# Shaping a nanobody against Archease

How can a binder cover exposed hydrocarbon while satisfying the charges and backbone groups beside it? That is the problem posed by this site on Archease from Flavobacteriaceae, where a helix bearing both acidic and nonpolar side chains lies alongside strands. The target sequence may represent a single domain.

Target: MNIRFLAHTADVRMELEGKSLQELYTLAVKGMGEILKKDFCTQSNNFSKNVTVDIHASDYTNLLIDFLSDVLSISYVEKAIFCSVHILEFSEYNIKAEIKGSDVKMFDEEIKAVTYHEANVYKDKEDQIWKTCIIFDI

Starting nanobody (VHH, 116 residues): QVQLVESGGGLVQPRGSLRLSCAASGFTSSIRSISWYRQAPGKEREMVSTIVISSGLTNYSDSVKGRFTISRDNAKNTVYLHMNSLKPEDTAVYYCNAMARGGNPWGQGTQVTVSS

The predicted pose of the binder on its target:
């Protein structure tokens, strides 16, 4: 009797909470970095790579998805993982930020997309904390 | 939705040049990056070059570095691949691909043939 398990692409769900939208967006970048390479950001404190990102979108949810998608694209182009976000401008319709990170030799996972499926950035009325769930297509 | 259309392929002599175009239409404001890929007969599709739309940052595969240049024209919603010093091993169907909200669409491809 032979049993086989085939390789299978799975989604990764990232749930986040932040005291502010700025914190939520910062945690989102760190969380995506954790998917790309486990513990990379916690093991690195000297971030030599710095890129400015300037994104416009229609609302906070789409803005977050577009921001993460841009950071992901830059990570692949630069062969780097970004861990720090310094926000320069922020509104419902735009984010301008400096992202900081370090070169990486090899990613642990390839993220194919940051999906907007069921994405929702909201402030929980009970605890007044900003929350979201982001799905990555691996 | 984003749609991509490649053009500019053709037959060229070795050490010649071509410029490919990737014209984007539809919801182009959602595009984060445009990449060129190529696929030769019997081979897997491989990355050639990427441009990040917001920042202009670029990347090239080792096989084309120094010979190819990716650029963009925001007014025309078009990304170009300038191919110089072409070699027979550059013969392939060239595709563009976008990372965009709602998906990662592909163009239909344009044939580049470098005669031996």
């Amino acid at each position: 009797m032979n049993i086989r398990f085939l390789a299978h692409t799975a989604d990764v769900r990232m749930e986040l909470e932040g005291k502010s939208l700025q914190e939520l967006y910062t945690l989102a970048v760190k969380g995506m970095g954790e998917i790309l390479k486990k513990d990379f950001c916690t093991q690195s404190n000297n971030f030599s790579k710095n890129v400015t990102v300037d994104i416009h979108a229609s609302d906070y949810t789409n803005l977050l998805i577009d921001f993460l998608s841009d950071v992901l694209s830059i990570s692949y182009v630069e062969k780097a993982i970004f861990c720090s976000v310094h926000i320069l401008e922020f509104s419902e319709y735009n984010i301008k930020a400096e992202i900081k990170g370090s070169d990486v030799k090899m990613f642990d996972e390839e993220i194919k997309a940051v999906t907007y499926h069921e994405a929702n950035v909201y402030k929980d009325k009970e605890d007044q904390i900003w929350k979201t769930c982001i799905i990555f297509d691996i | 939705q984003v749609q991509l259309v490649e053009s500019g392929g053709g037959l060229v002599q070795p050490r010649g040049s071509l410029r490919l175009s990737c014209a984007a239409s539809g919801f182009t404001s959602s595009i984060r990056s445009i990449s060129w890929y190529r696929q030769a007969p019997g081979k897997e599709r491989e990355m050639v070059s990427t441009i990040v739309i917001s920042s202009g940052l670029t990347n090239y595969s080792d096989s084309v570095k120094g010979r190819f240049t990716i650029s963009r024209d925001n007014a025309k919603n078009t990304v170009y691949l300038h191919m110089n010093s072409l070699k027979p091993e550059d013969t392939a169907v060239y595709y563009c691909n976008a990372m965009a909200r709602g998906g990662n669409p592909w163009g239909q491809g344009t044939q580049v043939t470098v005669s031996s």

All structures and binding effects here are computed estimates that only experiments could confirm. Numbering is sequential along each chain rather than following an antibody scheme, and CDR1 to CDR3 are the nanobody's binding loops. Each round makes replacements in the incumbent, the best design so far, and is compared with it.

## Round 1: p.Gly102Arg

What does a long, charged side chain do in CDR3?

Prediction: The ranking is essentially unchanged. Binder Gly102 only grazes target Tyr116, whereas arginine packs against it, but the added contact brings no evident benefit. The starting design remains the incumbent.

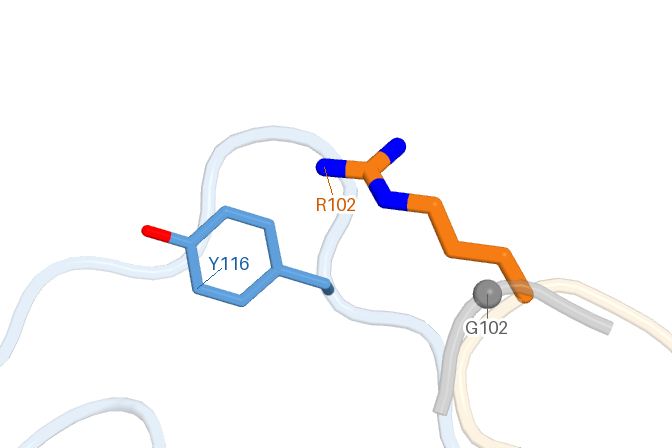
The p.Gly102Arg replacement beside target Tyr116, with the old residue gray, the new one orange and target residues blue. Here and below, any dashes link polar atoms that lie close in one sampled model; the text goes by what most predictions agree on, which may be fewer bonds.

## Round 2: p.Ser33Leu and p.Thr58Met

How do larger nonpolar residues fare in CDR1 and CDR2?

Prediction: The variant ranks far worse. In the incumbent, Ser33 hydrogen-bonds to target Ser73, and Thr58 brushes target Val77. The variant has no reliable pose. Leucine may crowd the helix, but either replacement could be responsible, and both are dropped.

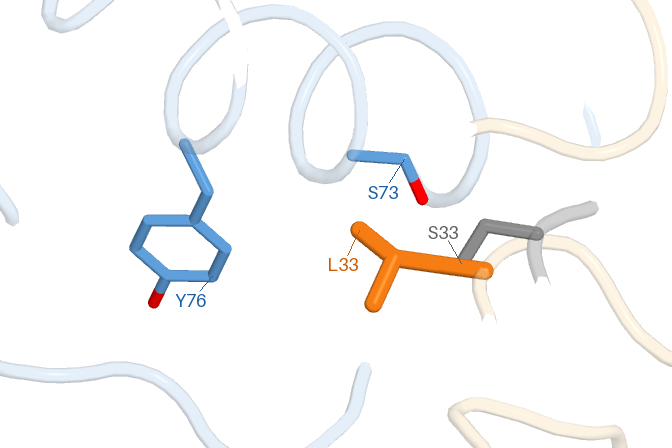
The p.Ser33Leu replacement with target Ser73 and Tyr76.

## Round 3: p.Arg101Val

What follows when a CDR3 arginine becomes small and nonpolar?

Prediction: The modelled interface improves. Arg101 lies against target Asn62 and Tyr116 and forms a salt bridge with Asp66. Valine instead packs against target Ile65, Thr115 and Tyr116.

Elsewhere, binder Gly102 gains a backbone-to-backbone hydrogen bond with target Val114, binder Phe27 meets target Tyr116, and binder Met99 reaches target Tyr76. Binder Ser33 loses its hydrogen bond. A compact side chain probably lets CDR3 settle against the strand, outweighing the lost salt bridge. This becomes the incumbent.

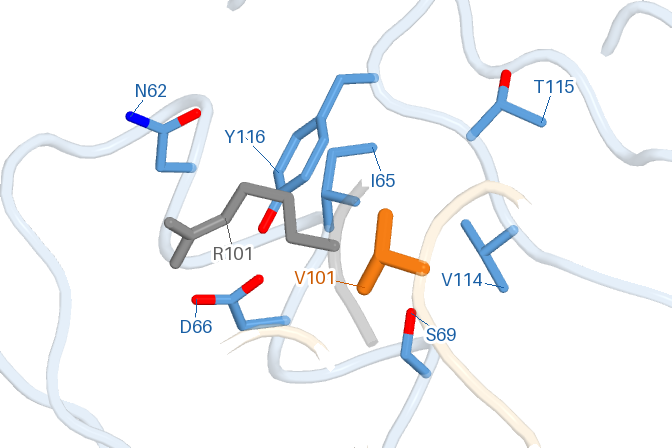
The p.Arg101Val replacement amid target Asn62, Ile65, Asp66, Thr115 and Tyr116.

## Round 4: p.Met99Phe

How does an aromatic ring compare with methionine in CDR3?

Prediction: The modelled interaction gets stronger. Phenylalanine keeps methionine's contacts with target Leu72, Ser73 and Tyr76 and adds Lys112. Its rigid ring may better fill the space between helix and strand.

Binder Ser33 regains its hydrogen bond, while packing is lost between binder Val52 and target Ser73, binder Asn59 and target Val77, and binder Asn104 and target Lys112. Phe99 joins Val101 in the incumbent.

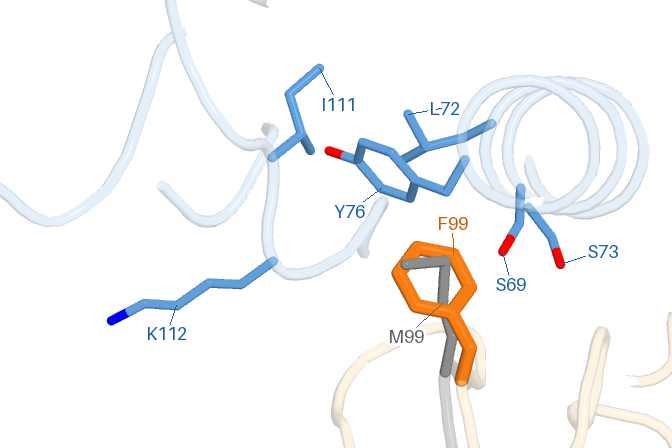
The p.Met99Phe replacement with target Leu72, Ser73, Tyr76 and Lys112.

## Round 5: p.Val101Gln

What happens with an amide at this CDR3 position?

Prediction: A large predicted loss follows. Glutamine hydrogen-bonds to target Ser69 and still touches Tyr116, but gives up Ile65 and Thr115. The binder also loses Phe27's packing and Gly102's backbone bond, although Asn59 again packs against target Val77. The new polar contact seems poor compensation for a disturbed loop, and Val101 stays.

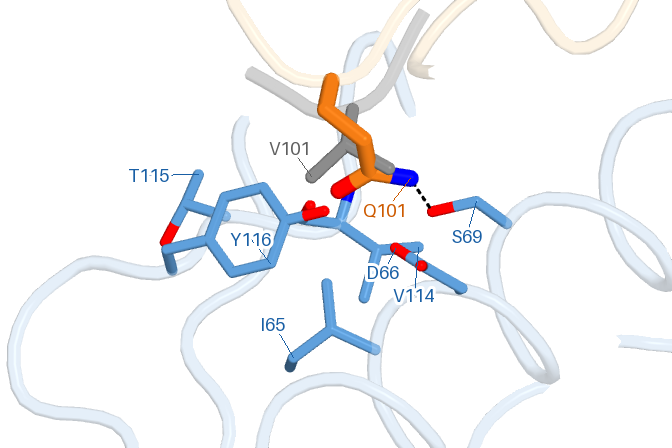
The p.Val101Gln replacement near target Ile65, Ser69, Thr115 and Tyr116.

## Round 6: p.Asn104Ala

What comes of trimming an asparagine in CDR3?

Prediction: The modelled interface deteriorates sharply. Asn104 hydrogen-bonds to the backbone of target Lys112, while alanine makes no lasting contact. The amide probably helps fasten CDR3 to the strand, which a methyl group cannot do. Asn104 is retained.

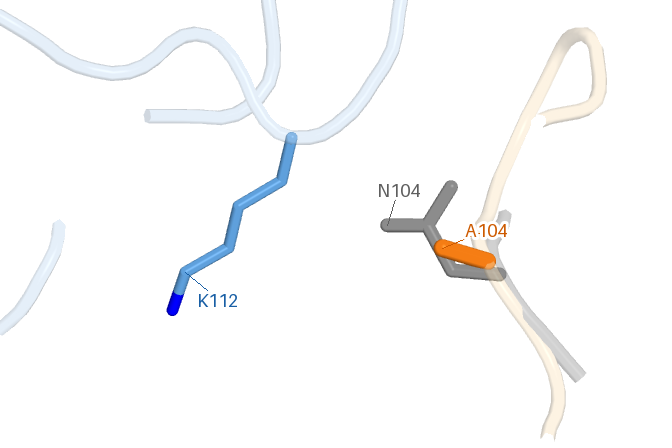
The p.Asn104Ala replacement beside target Lys112.

## Round 7: p.Phe27Leu and p.Arg32Tyr

How does CDR1 respond to losing one ring and gaining another?

Prediction: The pair is predicted to diminish binding greatly. In the incumbent, Phe27 rests on target Tyr116, while Arg32 lies across target Asp66, Ser69 and Asp70, forming a salt bridge with Asp66. No dependable pose emerges for the variant. Removing a positive charge beside these acids is a plausible cause, but Leu27 may contribute. Neither replacement is kept.

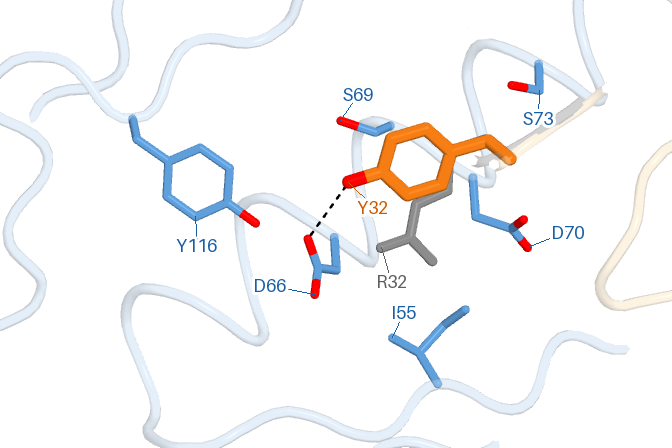
The p.Arg32Tyr replacement near target Asp66, Ser69 and Asp70.

## Round 8: p.Ser54Asp

What is the effect of an acid in CDR2?

Prediction: The design ranks worse. Binder Ser54 hydrogen-bonds to target Asp70, and aspartate puts a negative charge close to that same carboxylate. Repulsion is the likely explanation, and the serine stays.

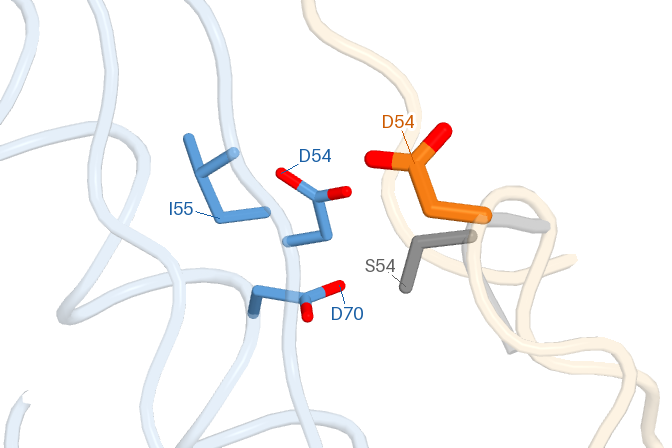
The binder's p.Ser54Asp replacement near the target's Asp54, Ile55 and Asp70.

## Round 9: p.Arg32Asn and p.Gly102Phe

How do an amide in CDR1 and a ring in CDR3 work together?

Prediction: The result is a steep predicted loss, with no trustworthy pose. Asparagine cannot reproduce Arg32's salt bridge to target Asp66, and phenylalanine might strain the loop where Gly102 bonds to target Val114. However, position 102 tolerated arginine before that bond formed, and the two effects cannot be separated here. The incumbent stands.

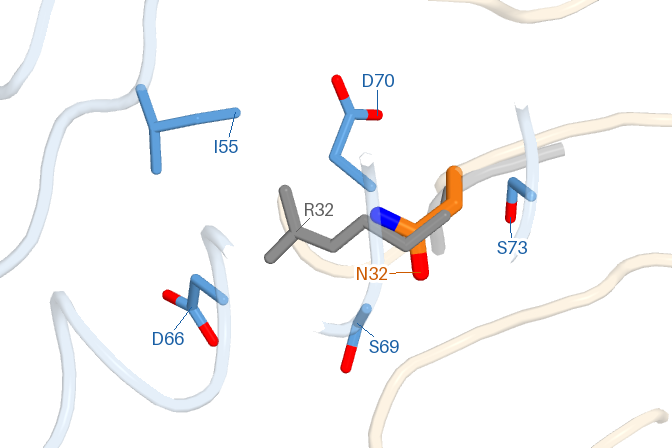
The p.Arg32Asn replacement near target Asp66, Ser69 and Asp70.

## Round 10: p.Phe99Tyr

What difference does a hydroxyl on the CDR3 ring make?

Prediction: The modelled interaction gets much weaker. Phe99 nestles among target Leu72, Ser73, Tyr76 and Lys112, whereas the tyrosine variant cannot be placed with confidence. A site that accepts methionine and phenylalanine may lack room or a partner for the hydroxyl. Phe99 remains.

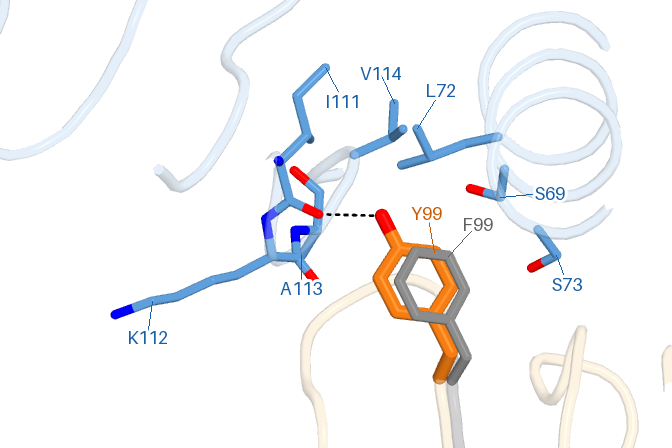
The p.Phe99Tyr replacement near target Leu72, Ser73, Ile111 and Lys112.

## Round 11: p.Ser33Ala and p.Ser55Val

What if serines in CDR1 and CDR2 become small nonpolar residues?

Prediction: Together they are predicted to boost binding. Ala33 gives up the hydrogen bond to target Ser73 and only skims that residue. Where Ser55 had no stable contact, valine packs against target Val53 and Ile74, while binder Leu57 releases Ile74. The new hydrophobic packing may explain the gain, though neither replacement is tested alone. Both enter the incumbent.

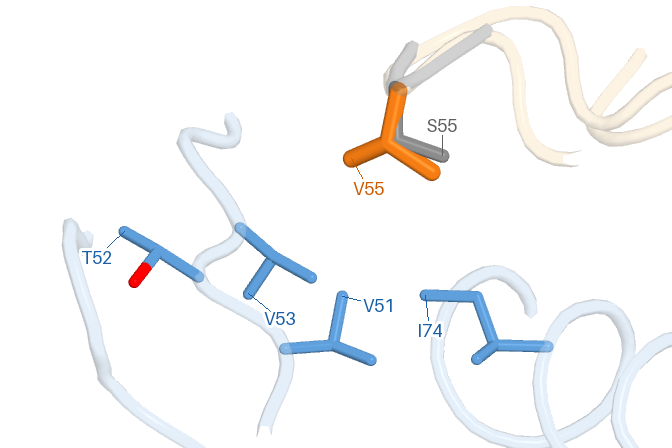
The p.Ser55Val replacement with target Val51, Thr52, Val53 and Ile74.

## Round 12: p.Ser30Met

What does a longer, flexible side chain do in CDR1?

Prediction: The modelled interface deteriorates markedly. Methionine packs against target Tyr116, which Ser30 scarcely reaches. Meanwhile, binder Phe27 loses that tyrosine, binder Val101 loses target Thr115, and the backbone bond from binder Gly102 disappears. Methionine seems to displace more useful contacts, so Ser30 stays.

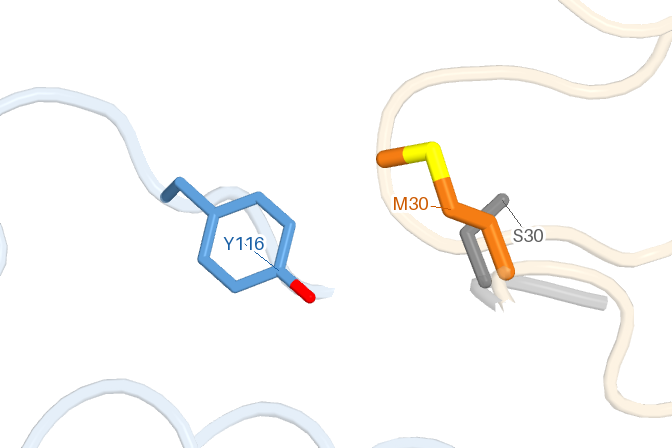
The p.Ser30Met replacement beside target Tyr116.

## Round 13: p.Val101Thr

How does a polar residue of valine's shape fare in CDR3?

Prediction: It ranks much worse. Threonine retains target Ile65 and Tyr116 and hydrogen-bonds to Asp66 and Ser69, but loses Thr115. Binder Phe99 leaves target Tyr76, and Phe27's packing and Gly102's backbone bond vanish. As with glutamine, polar bonding to the helix may draw the loop away from the strand. Val101 is kept.

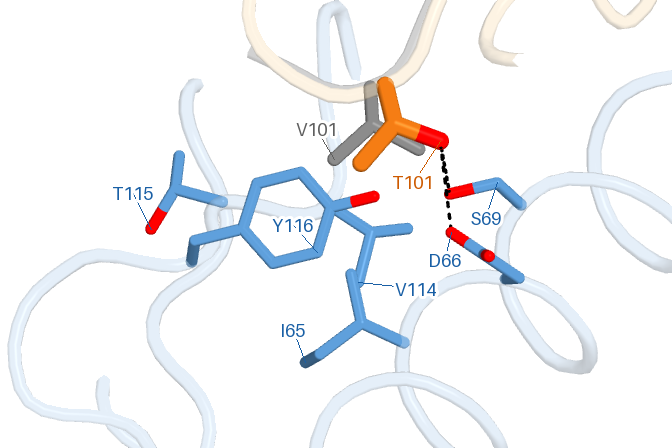
The p.Val101Thr replacement amid target Ile65, Asp66, Ser69, Thr115 and Tyr116.

## Round 14: p.Leu57Lys and p.Asn104Asp

What results from a positive charge in CDR2 and a negative one in CDR3?

Prediction: The predicted loss is large, and the pose is uncertain. Lysine replaces a leucine that packs against target Val51 and Glu78. Aspartate lacks the amide hydrogens that Asn104 may donate to the backbone of target Lys112. Either could matter, and both are discarded.

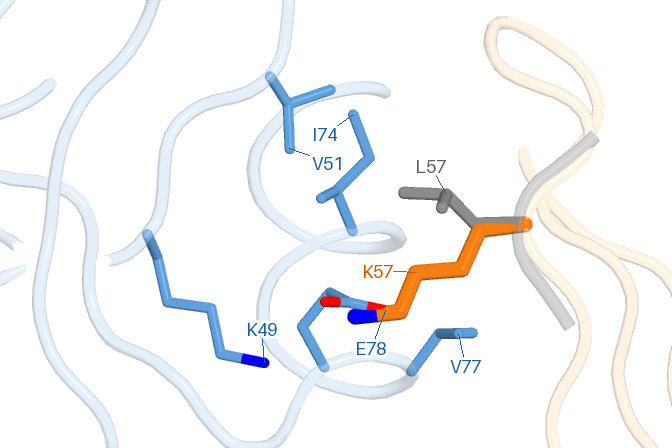
The p.Leu57Lys replacement near target Val51 and Glu78, with the variant laid onto the earlier design's pose.

## Round 15: p.Thr50Ile

What does a more hydrophobic branched residue do in CDR2?

Prediction: The modelled interaction gets weaker. Threonine and isoleucine both pack against target Val77, so the contacts leave the difference unexplained. Thr50 remains.

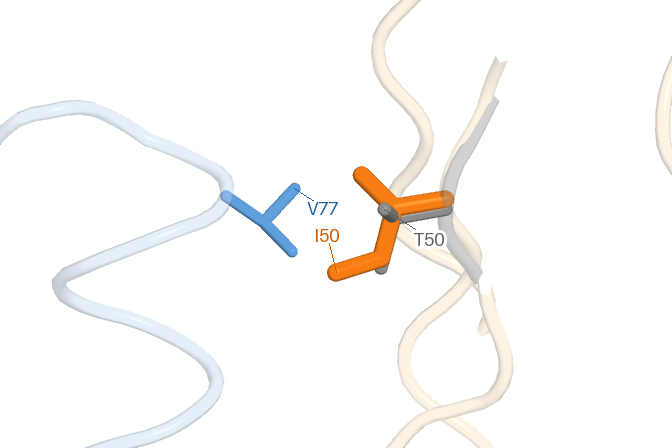
The p.Thr50Ile replacement beside target Val77.

## Round 16: p.Asn59Phe

What follows when a CDR2 amide gives way to a ring?

Prediction: The variant ranks far worse and has no convincing pose. Asn59 both packs against target Val77 and hydrogen-bonds to its backbone. Phenylalanine cannot make that bond and may be too bulky. The incumbent is unchanged.

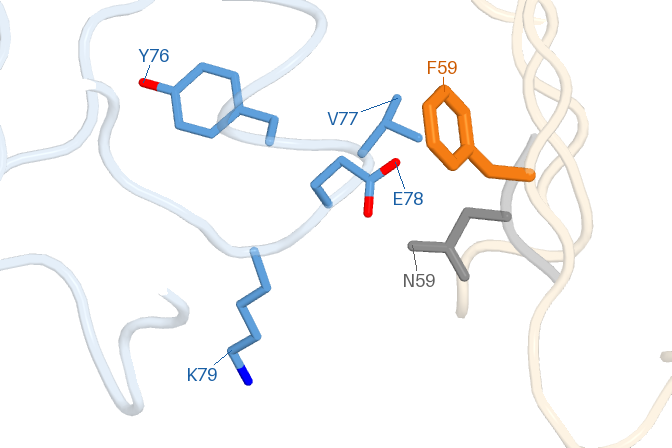
The p.Asn59Phe replacement near target Tyr76, Val77, Glu78 and Lys79.

## The resulting design

The best design comes from round 11 and carries p.Ser33Ala, p.Ser55Val, p.Met99Phe and p.Arg101Val. It ranks far better than the start, and its interface is predicted with confidence.

Final nanobody: QVQLVESGGGLVQPRGSLRLSCAASGFTSSIRAISWYRQAPGKEREMVSTIVISVGLTNYSDSVKGRFTISRDNAKNTVYLHMNSLKPEDTAVYYCNAFAVGGNPWGQGTQVTVSS

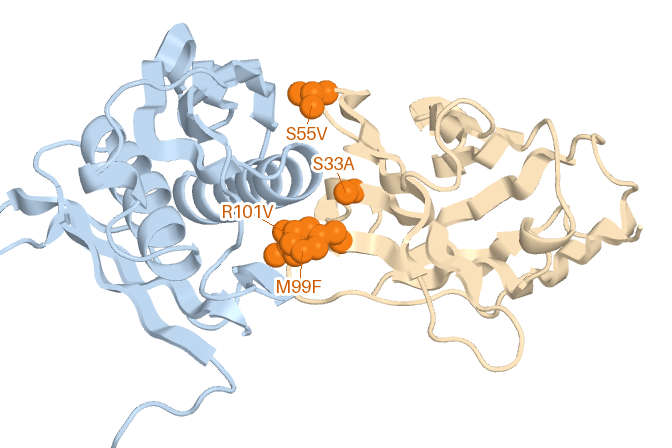
The final complex, with the target pale blue, the binder pale orange and side chains that differ from the start as orange spheres.

## What this target wants

The predictions favor fitted nonpolar side chains in CDR3: binder Phe99 against target Leu72, Ser73 and Tyr76, and binder Val101 against target Ile65, Thr115 and Tyr116. The binder's Val55 covers target Val53 and Ile74, though its benefit is seen only together with Ala33. Binder Phe27, Thr50, Val52 and Leu57 supply further packing.

They also favor keeping specific polar contacts. Binder Asn59, Gly102 and Asn104 bond to the target backbone at Val77, Val114 and Lys112, respectively. Binder Ser54 offers a neutral hydroxyl to target Asp70, and binder Arg32 pairs with target Asp66, although arginine is never replaced alone there.

On the binder, the models argue against polar side chains at 101, tyrosine at 99, an acid at 54, removal of the amides at 59 and 104, and added bulk at 30 or 50. A new contact appears to be of little use if it costs CDR3 its backbone bond to the target strand.